# Mutating a helical minibinder against a HYR domain-containing protein

The target was a HYR domain-containing protein from unclassified Nitrosopumilales, possibly just one domain of it, and the binder had 82 residues.

Target sequence: MFPIGTTAVNCSVTDSYGNITEKSFLVTVEQEEFTVPTWVKNIAGYWCGEEIEDSAFIQAIQYLITTNVIVIPPTNSTSTEIQPIPSWIKNTACWWSSGTITDGDFIKGIEYLVKQGIIQV

Starting binder: SNLSKEEVREAIINLSRKIAPLIRFITMLYDKIIDRAEKRGDKARARELKKAKEETLEAIGDYYDRQVKEIRRKGKEEAQNQ

Predicted complex (target, then binder):
Amino acid sequence: MFPIGTTAVNCSVTDSYGNITEKSFLVTVEQEEFTVPTWVKNIAGYWCGEEIEDSAFIQAIQYLITTNVIVIPPTNSTSTEIQPIPSWIKNTACWWSSGTITDGDFIKGIEYLVKQGIIQV
Amino acid sequence: SNLSKEEVREAIINLSRKIAPLIRFITMLYDKIIDRAEKRGDKARARELKKAKEETLEAIGDYYDRQVKEIRRKGKEEAQNQ
């Protein structure tokens, strides 16, 4: 389901010089199936380089799916048990962040995490 | 795909409710790794991360702007069909 509309979300961003920027945001739905915005690769890279923990990566992906920044095919969880993140997922994130594999390949890894209940959406 | 005025307003509120926590989370994520870089004296990494933070928040804002514009487009289509 794609959320719709105009209520301005006011955000404050403080830069390194202490300046505060406030901006109201407007967003239009333009979806490219199996594409992921380039800035998301930075988050995968931080996870690959261990600058963020597994839990932070998972939470980031959950927010991105919930807001439809990332679109995945409809996926049902097949597990009710909490499972650790397989190491091949992190390797996939590393390869994706470096441009070695496609957005589609990365999305397949995310689908797996949803199927396993590791990402809850 | 056409929306009444009430549906347009509700959809914008729902979008904003989802985007706001994303923005807060992204801000906290970057602030934490920037702080770590600053504490270890890695000024180049801290600058890279601050720039990436600003660019990412701008991209999320652009995404929000695009979603709201589409919602309003669906509302305008309904008004024209009436």

The starting design laid two helices against a largely helical target surface. On the first, Leu22 and Phe25 flanked target Tyr63, while Tyr30 and Ile33 met target Tyr46. The second covered target Trp39 and paired Arg45 with target Glu51.

All structures and binding effects here were computed, not measured, and may be mistaken. Mutated residues always belong to the binder, and each variant was made from and compared with the template, the best design up to then.

## 1. Lys53→His, Ile60→Met

Lys53 had no steady target contact, while Ile60 lay against target Trp39. The pair was predicted to be unfavorable for binding and was dropped. The pose shifted, but Met60 still met the tryptophan and His53 stayed clear, so the contacts did not explain the loss.

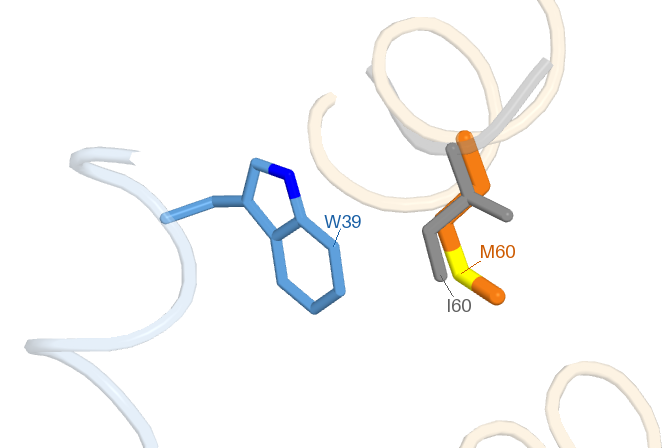
Ile60→Met beside target Trp39, with the old binder laid onto the new pose; in close-ups, old side chains are gray, new ones orange and target residues blue. Each close-up shows one of several predicted models, with close polar atoms joined by dashes; only those that persist from model to model count as bonds in the text.

## 2. Leu22→Phe, Tyr30→Asn, Arg66→Tyr, Gln67→Met

Leu22 nestled among target Tyr63, Leu64 and Thr67, Tyr30 hydrogen-bonded to target Tyr46, and the others made no lasting contact. Together these mutations greatly weakened the predicted interaction. No reliable pose emerged; phenylalanine may have crowded its site, or asparagine fallen short of the tyrosine.

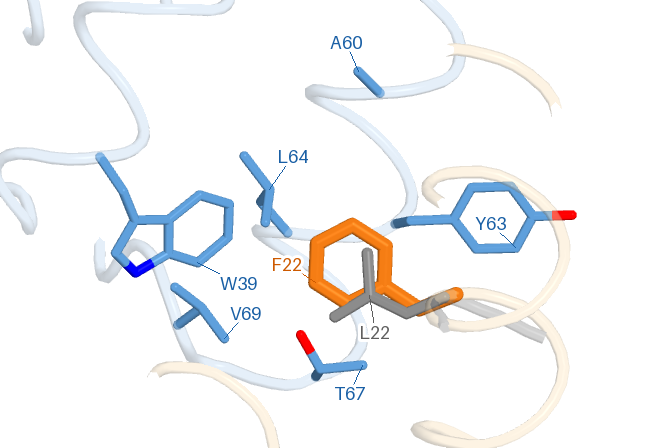
Leu22→Phe, overlaid on the earlier pose, near target Tyr63, Leu64 and Thr67.

## 3. Ser16→Ala, Arg45→Ile, Ala59→Leu, Glu70→Gln

Arg45 formed a salt bridge with target Glu51 and Ala59 touched target Trp39; Ser16 and Glu70 had no steady partners. With these mutations, predicted binding fell sharply. The binder could not be placed confidently, plausibly because isoleucine cannot pair with glutamate or leucine needed too much room.

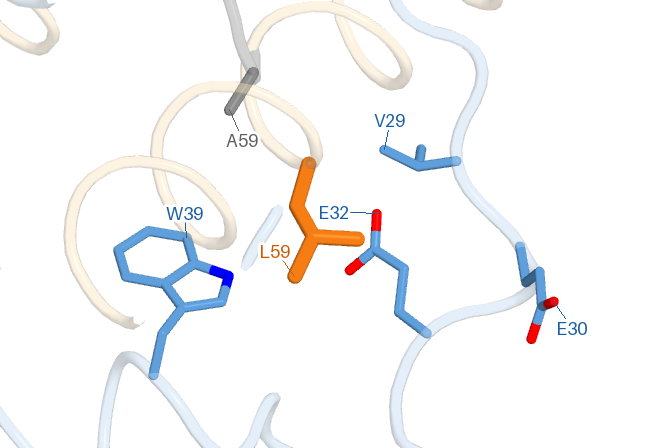
Ala59→Leu with target Val29, Glu30, Glu32 and Trp39.

## 4. Glu54→Pro, Tyr63→Arg

Glu54 made no regular contact. Binder Tyr63 hydrogen-bonded to the backbone of target Thr67 and Asn68 and leaned on Asn68 and Val69. The combination was computed to be unfavorable. In a shifted pose, Arg63 kept the hydrogen bonds but lost the Asn68 packing, and binder Arg40 gained a salt bridge to target Glu51. Proline may have strained the helix.

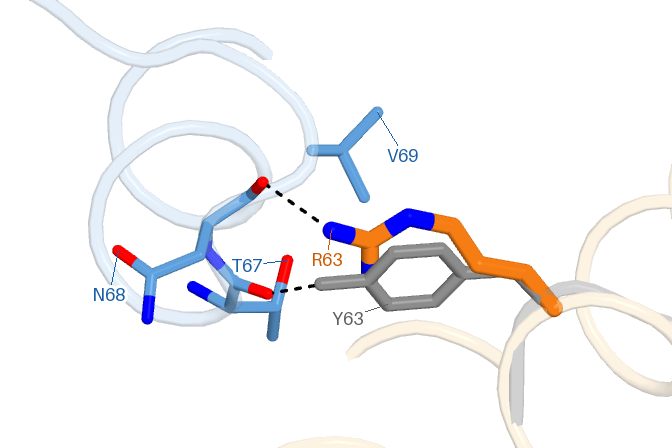
Tyr63→Arg beside target Thr67, Asn68 and Val69, with the old binder laid onto the new pose.

## 5. Leu57→Gln, Tyr64→Thr

Neither residue consistently touched the target. The mutations left the predicted interaction about the same and were not kept. The new side chains also stayed off the interface, which probably explains the tolerance, although the pose moved and binder Tyr63 stopped packing against target Asn68.

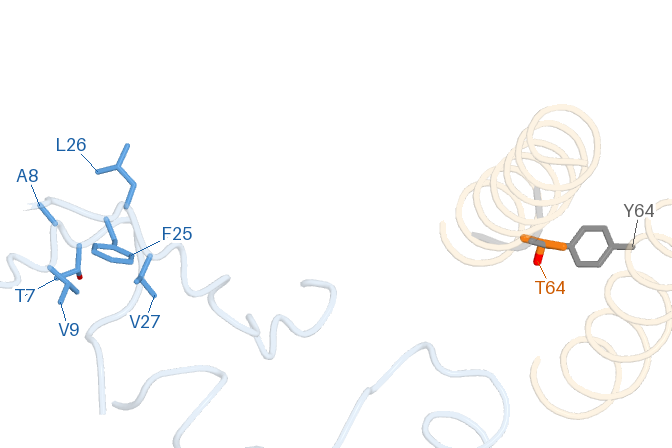
Tyr64→Thr with target Thr7, Val9, Phe25 and Val27.

## 6. Lys18→Ile, Arg45→Tyr, Leu49→Tyr, Arg66→Lys

Lys18 grazed target Thr66 and Thr67, Arg45 paired with target Glu51, Leu49 rested on target Tyr46, and Arg66 had no steady partner. Modelled binding dropped steeply, with no dependable pose. Losing the charge at 45 or adding bulk at 49 could each have contributed.

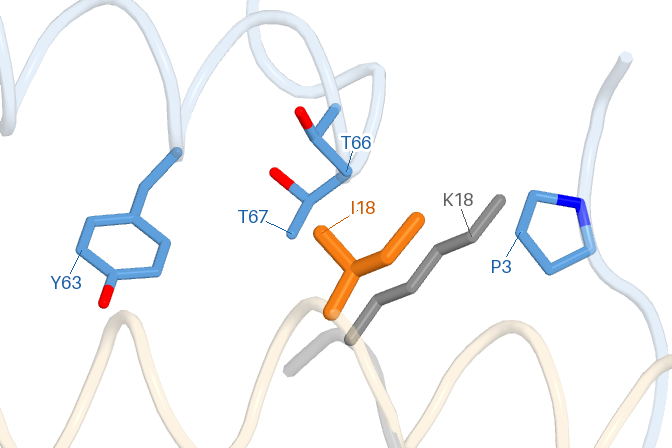
Lys18→Ile, overlaid on the earlier pose, near target Tyr63, Thr66 and Thr67.

## 7. Ile13→Thr, Tyr30→Trp, Asp65→Met, Ile71→Gln

Only Tyr30 steadily engaged the target, at Tyr46. The set was predicted to be strongly unfavorable, and its placement was uncertain. Tryptophan may have been too large there, though the polar replacements for isoleucine could also have loosened the binder's fold.

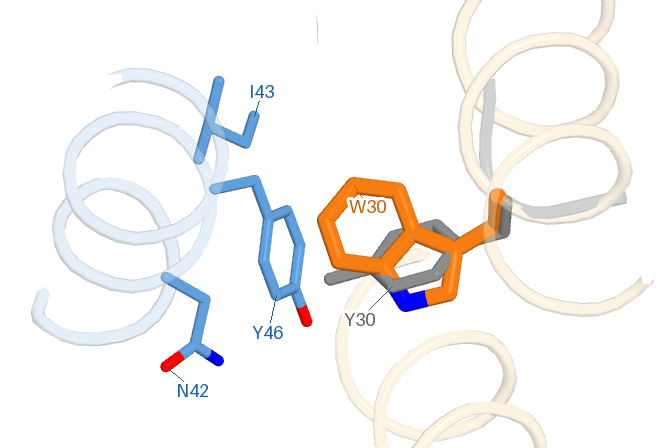
Tyr30→Trp, overlaid on the earlier pose, near target Asn42, Ile43 and Tyr46.

## 8. Phe25→Trp, Glu70→Ala

Phe25 covered target Ala56, Gln59, Ala60 and Tyr63, while Glu70 lay outside the interface. The pair weakened the computed interaction. Trp25 reached the same partners, but the pose shifted and binder Tyr63 lost its packing on target Asn68. The larger ring probably fitted the alanine-lined patch less well.

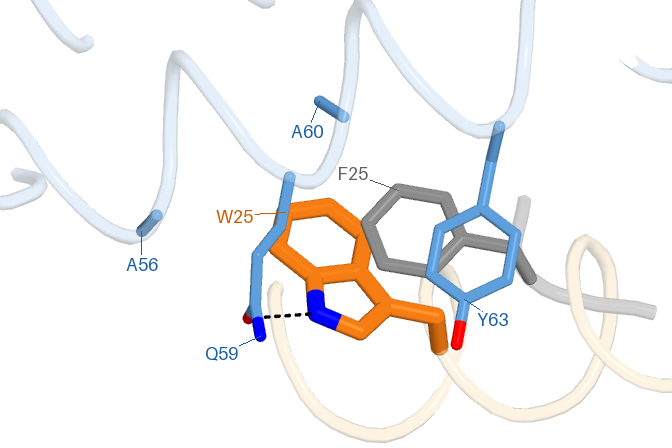
Phe25→Trp against target Ala56, Gln59, Ala60 and Tyr63.

## 9. Ile12→Leu, Asp65→Glu

Neither position had a steady target contact. Predicted binding stayed about level, and the template was retained. These conservative replacements made no new contacts. The pose shifted and binder Tyr63 again gave up packing on target Asn68, suggesting that this contact mattered little.

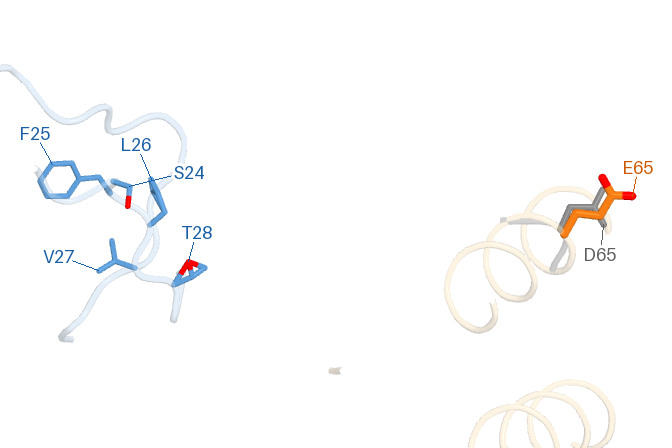
Asp65→Glu with target Ser24 through Thr28.

## 10. Pro21→Ala, Tyr30→His

Pro21 sat against target Tyr63, and Tyr30 both packed against and hydrogen-bonded to target Tyr46. The pair was predicted to be favorable for binding and became the template. Both replacements preserved those contacts. As the pose shifted, binder Leu29 reached target Tyr46, while binder Tyr63 lost its packing on target Asn68. Alanine may have regularized the helix, or the compact histidine allowed a closer approach; their contributions could not be separated.

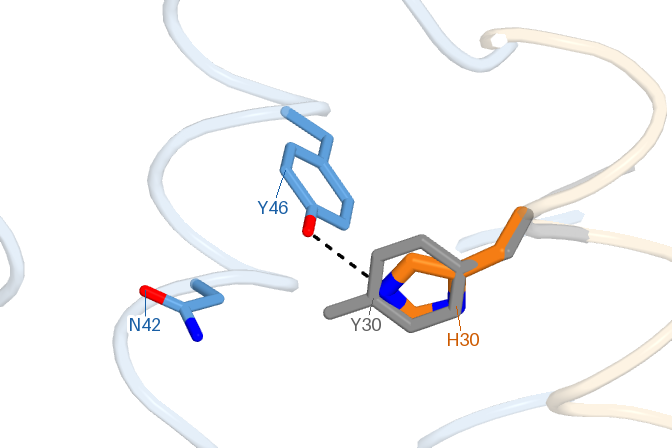
Tyr30→His beside target Asn42 and Tyr46.

## 11. Lys18→Ser, Ile19→Ser, Arg40→Asn, Ala59→Leu

Ile19 rested on target Thr67 and Ala59 on target Trp39. Lys18 brushed target Thr66 and Thr67, and Arg40 brushed target Glu51. These mutations severely weakened the modelled interaction, leaving no trustworthy pose. Leucine at 59 was again a suspect, as was losing the hydrophobic surface of Ile19.

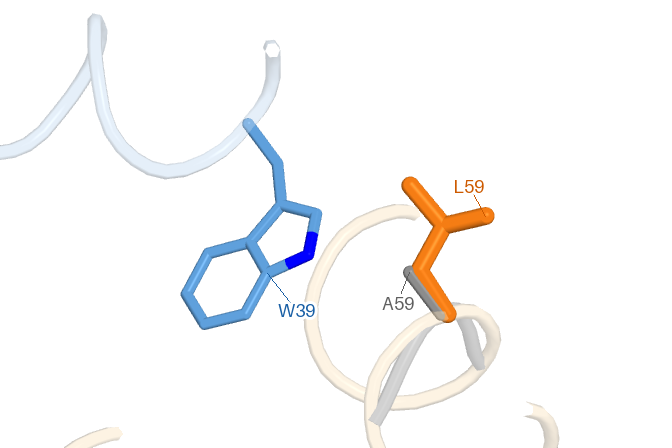
Ala59→Leu beside target Trp39.

## 12. Ala21→Glu, Ile33→Glu

Ala21 touched target Tyr63, and Ile33 lay against target Tyr46 and Glu51. With both as glutamate, expected binding fell a long way. No convincing pose formed, perhaps because both charges faced aromatic rings and Glu33 would also repel target Glu51.

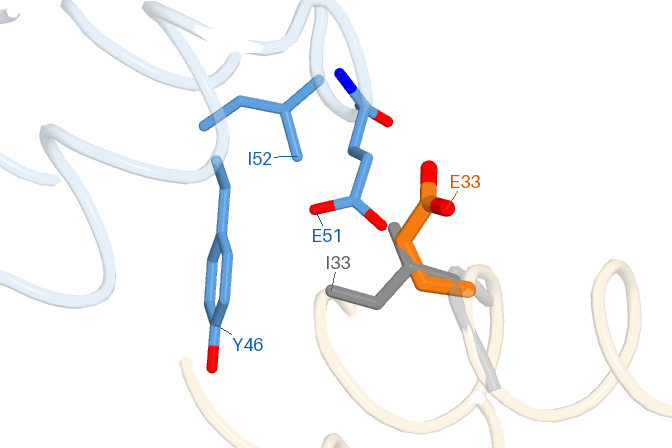
Ile33→Glu, overlaid on the earlier pose, near target Tyr46, Glu51 and Ile52.

## 13. Ile26→Val, Arg45→Met

Ile26 just reached target Ile43, and Arg45 held the salt bridge to target Glu51. The pair was computed to be highly unfavorable. Neither replacement kept a steady contact. The missing salt bridge seemed the likelier cause, though the shorter valine may have added to it.

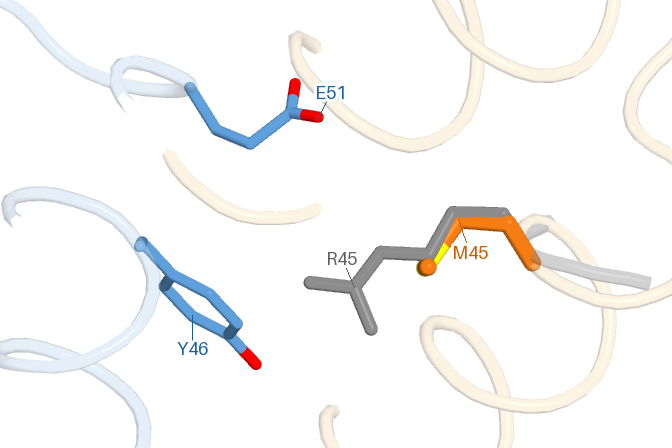
Arg45→Met with target Tyr46 and Glu51.

## 14. Tyr63→His, Gln67→Arg

Binder Tyr63 hydrogen-bonded to the backbone of target Thr67 and Asn68 and touched Val69; Gln67 had no steady partner. The predicted interaction was essentially unchanged, so neither mutation was kept. His63 bonded only to target Thr67 but packed against Asn68 and Val69, and binder Arg67 skimmed Asn68. Histidine apparently covered this loop edge adequately.

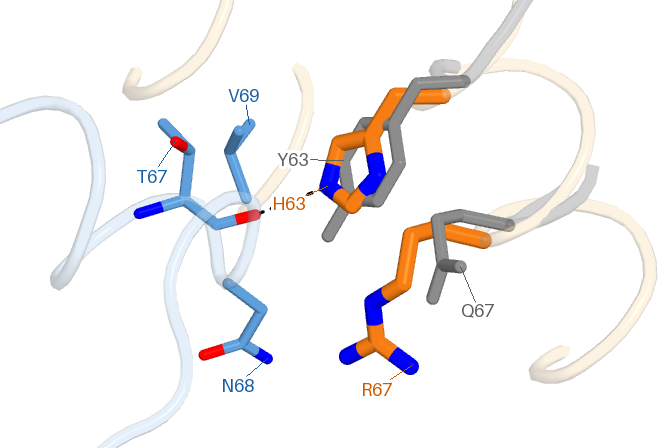
Tyr63→His and Gln67→Arg beside target Thr67, Asn68 and Val69.

## 15. His30→Phe, Arg45→Leu, Leu49→Phe, Ala59→Met

His30 and Leu49 met target Tyr46, Arg45 paired with target Glu51, and Ala59 touched target Trp39. Predicted binding went down heavily, and no pose was credible. These hydrophobic replacements could supply neither the hydrogen bond nor the salt bridge, and probably added crowding.

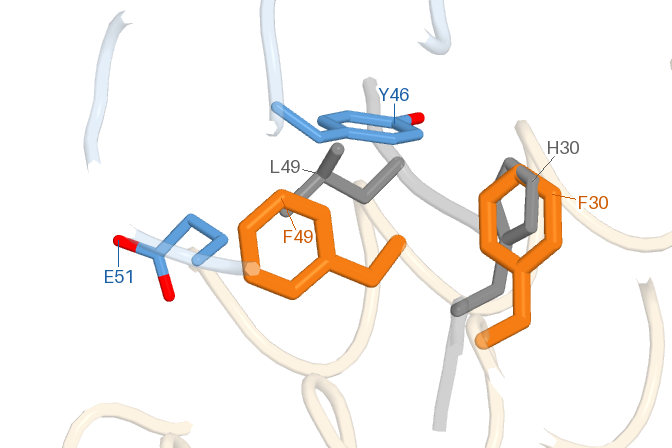
Leu49→Phe and His30→Phe near target Tyr46 and Glu51.

## 16. Ala21→Glu, Arg45→Lys

Ala21 lay against target Tyr63, and Arg45 bridged to target Glu51. The combination was predicted to be very unfavorable. Glu21 still contacted the tyrosine, but Lys45 scarcely reached the glutamate. Charge alone may not replace arginine's reach and forked end, although Glu21 could share the blame.

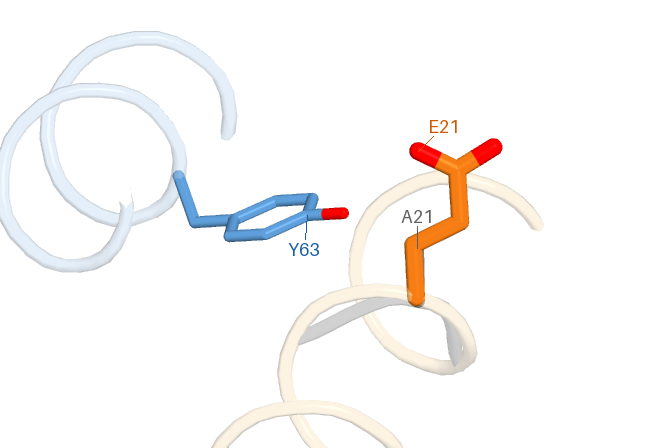
Ala21→Glu beside target Tyr63.

## 17. Lys18→Asn, Ala21→Gln, Phe25→Leu, Thr56→Trp

Lys18 grazed target Thr66 and Thr67, Ala21 and Phe25 shared target Tyr63, and Thr56 met target Trp39. Phe25 also covered target Gln59 and Ala60. The mutations markedly weakened the computed interaction, and the pose was unresolved. Added bulk at 21 or 56, or the lost ring at 25, could account for it.

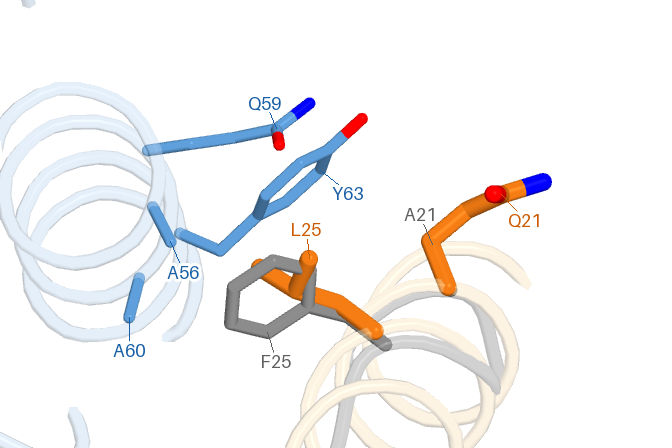
Phe25→Leu and Ala21→Gln near target Ala56, Gln59, Ala60 and Tyr63.

## 18. Ile23→Thr, Ile26→Met, Ile33→Leu, Tyr63→His

Ile23 had no steady contact, Ile26 brushed target Ile43, and Ile33 met target Tyr46 and Glu51. Binder Tyr63 held the target's Thr67–Val69 stretch. Predicted binding went up, and all four mutations were kept. Met26 packed against target Ile43 and Leu64, and Leu33 added target Ile52. His63 retained the bond to target Thr67 and the Val69 contact, while Thr23 stayed clear. Fuller hydrophobic packing probably helped, though no mutation was tested alone.

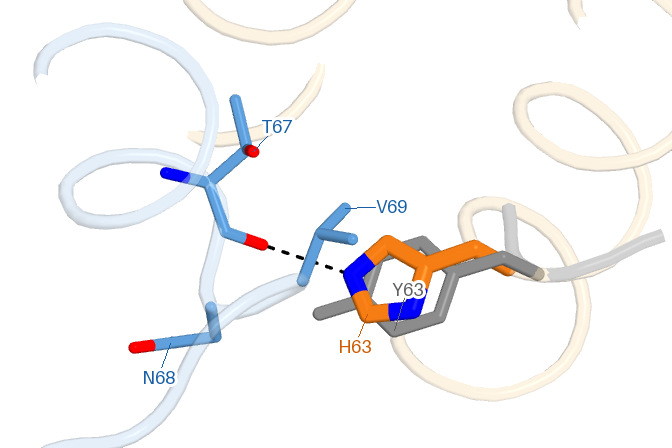
Tyr63→His beside target Thr67, Asn68 and Val69.

## The resulting design

Variant 18 was the best overall, with a confidently modelled interface and far better predicted binding than the start. It carried Pro21→Ala, Ile23→Thr, Ile26→Met, Tyr30→His, Ile33→Leu and Tyr63→His.

Final binder: SNLSKEEVREAIINLSRKIAALTRFMTMLHDKLIDRAEKRGDKARARELKKAKEETLEAIGDHYDRQVKEIRRKGKEEAQNQ

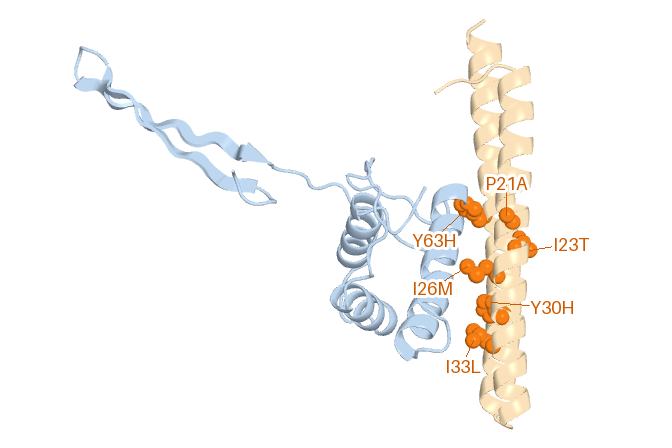
The final complex, with the target pale blue, the binder pale orange and side chains that differ from the start as orange spheres.

## What this target wants

Mutations always came in groups, so these preferences are inferred. The predictions favored a hydrophobic face on the binder's first helix: Ile19, a small Ala21, Leu22 and Phe25 around target Tyr63 and Thr67, Met26 reaching target Ile43 and Leu64, and Leu29 and Leu33 against target Tyr46 and Ile52. Target Tyr46 was best served by a compact, hydrogen-bonding ring at binder position 30, with Leu49 alongside.

At target Glu51, the predictions favored Arg45, with binder Arg36 bonding to the backbone; every variant replacing Arg45 fared much worse, even with lysine. Target Trp39 suited the binder's modest Thr56, Ala59 and Ile60, and either histidine or tyrosine at binder position 63 could bond to the backbone of target Thr67.

The predictions argued against extra bulk at binder positions 22, 25, 30, 49, 56 and 59, long polar side chains at 21, an acid at 33, and proline within the second helix.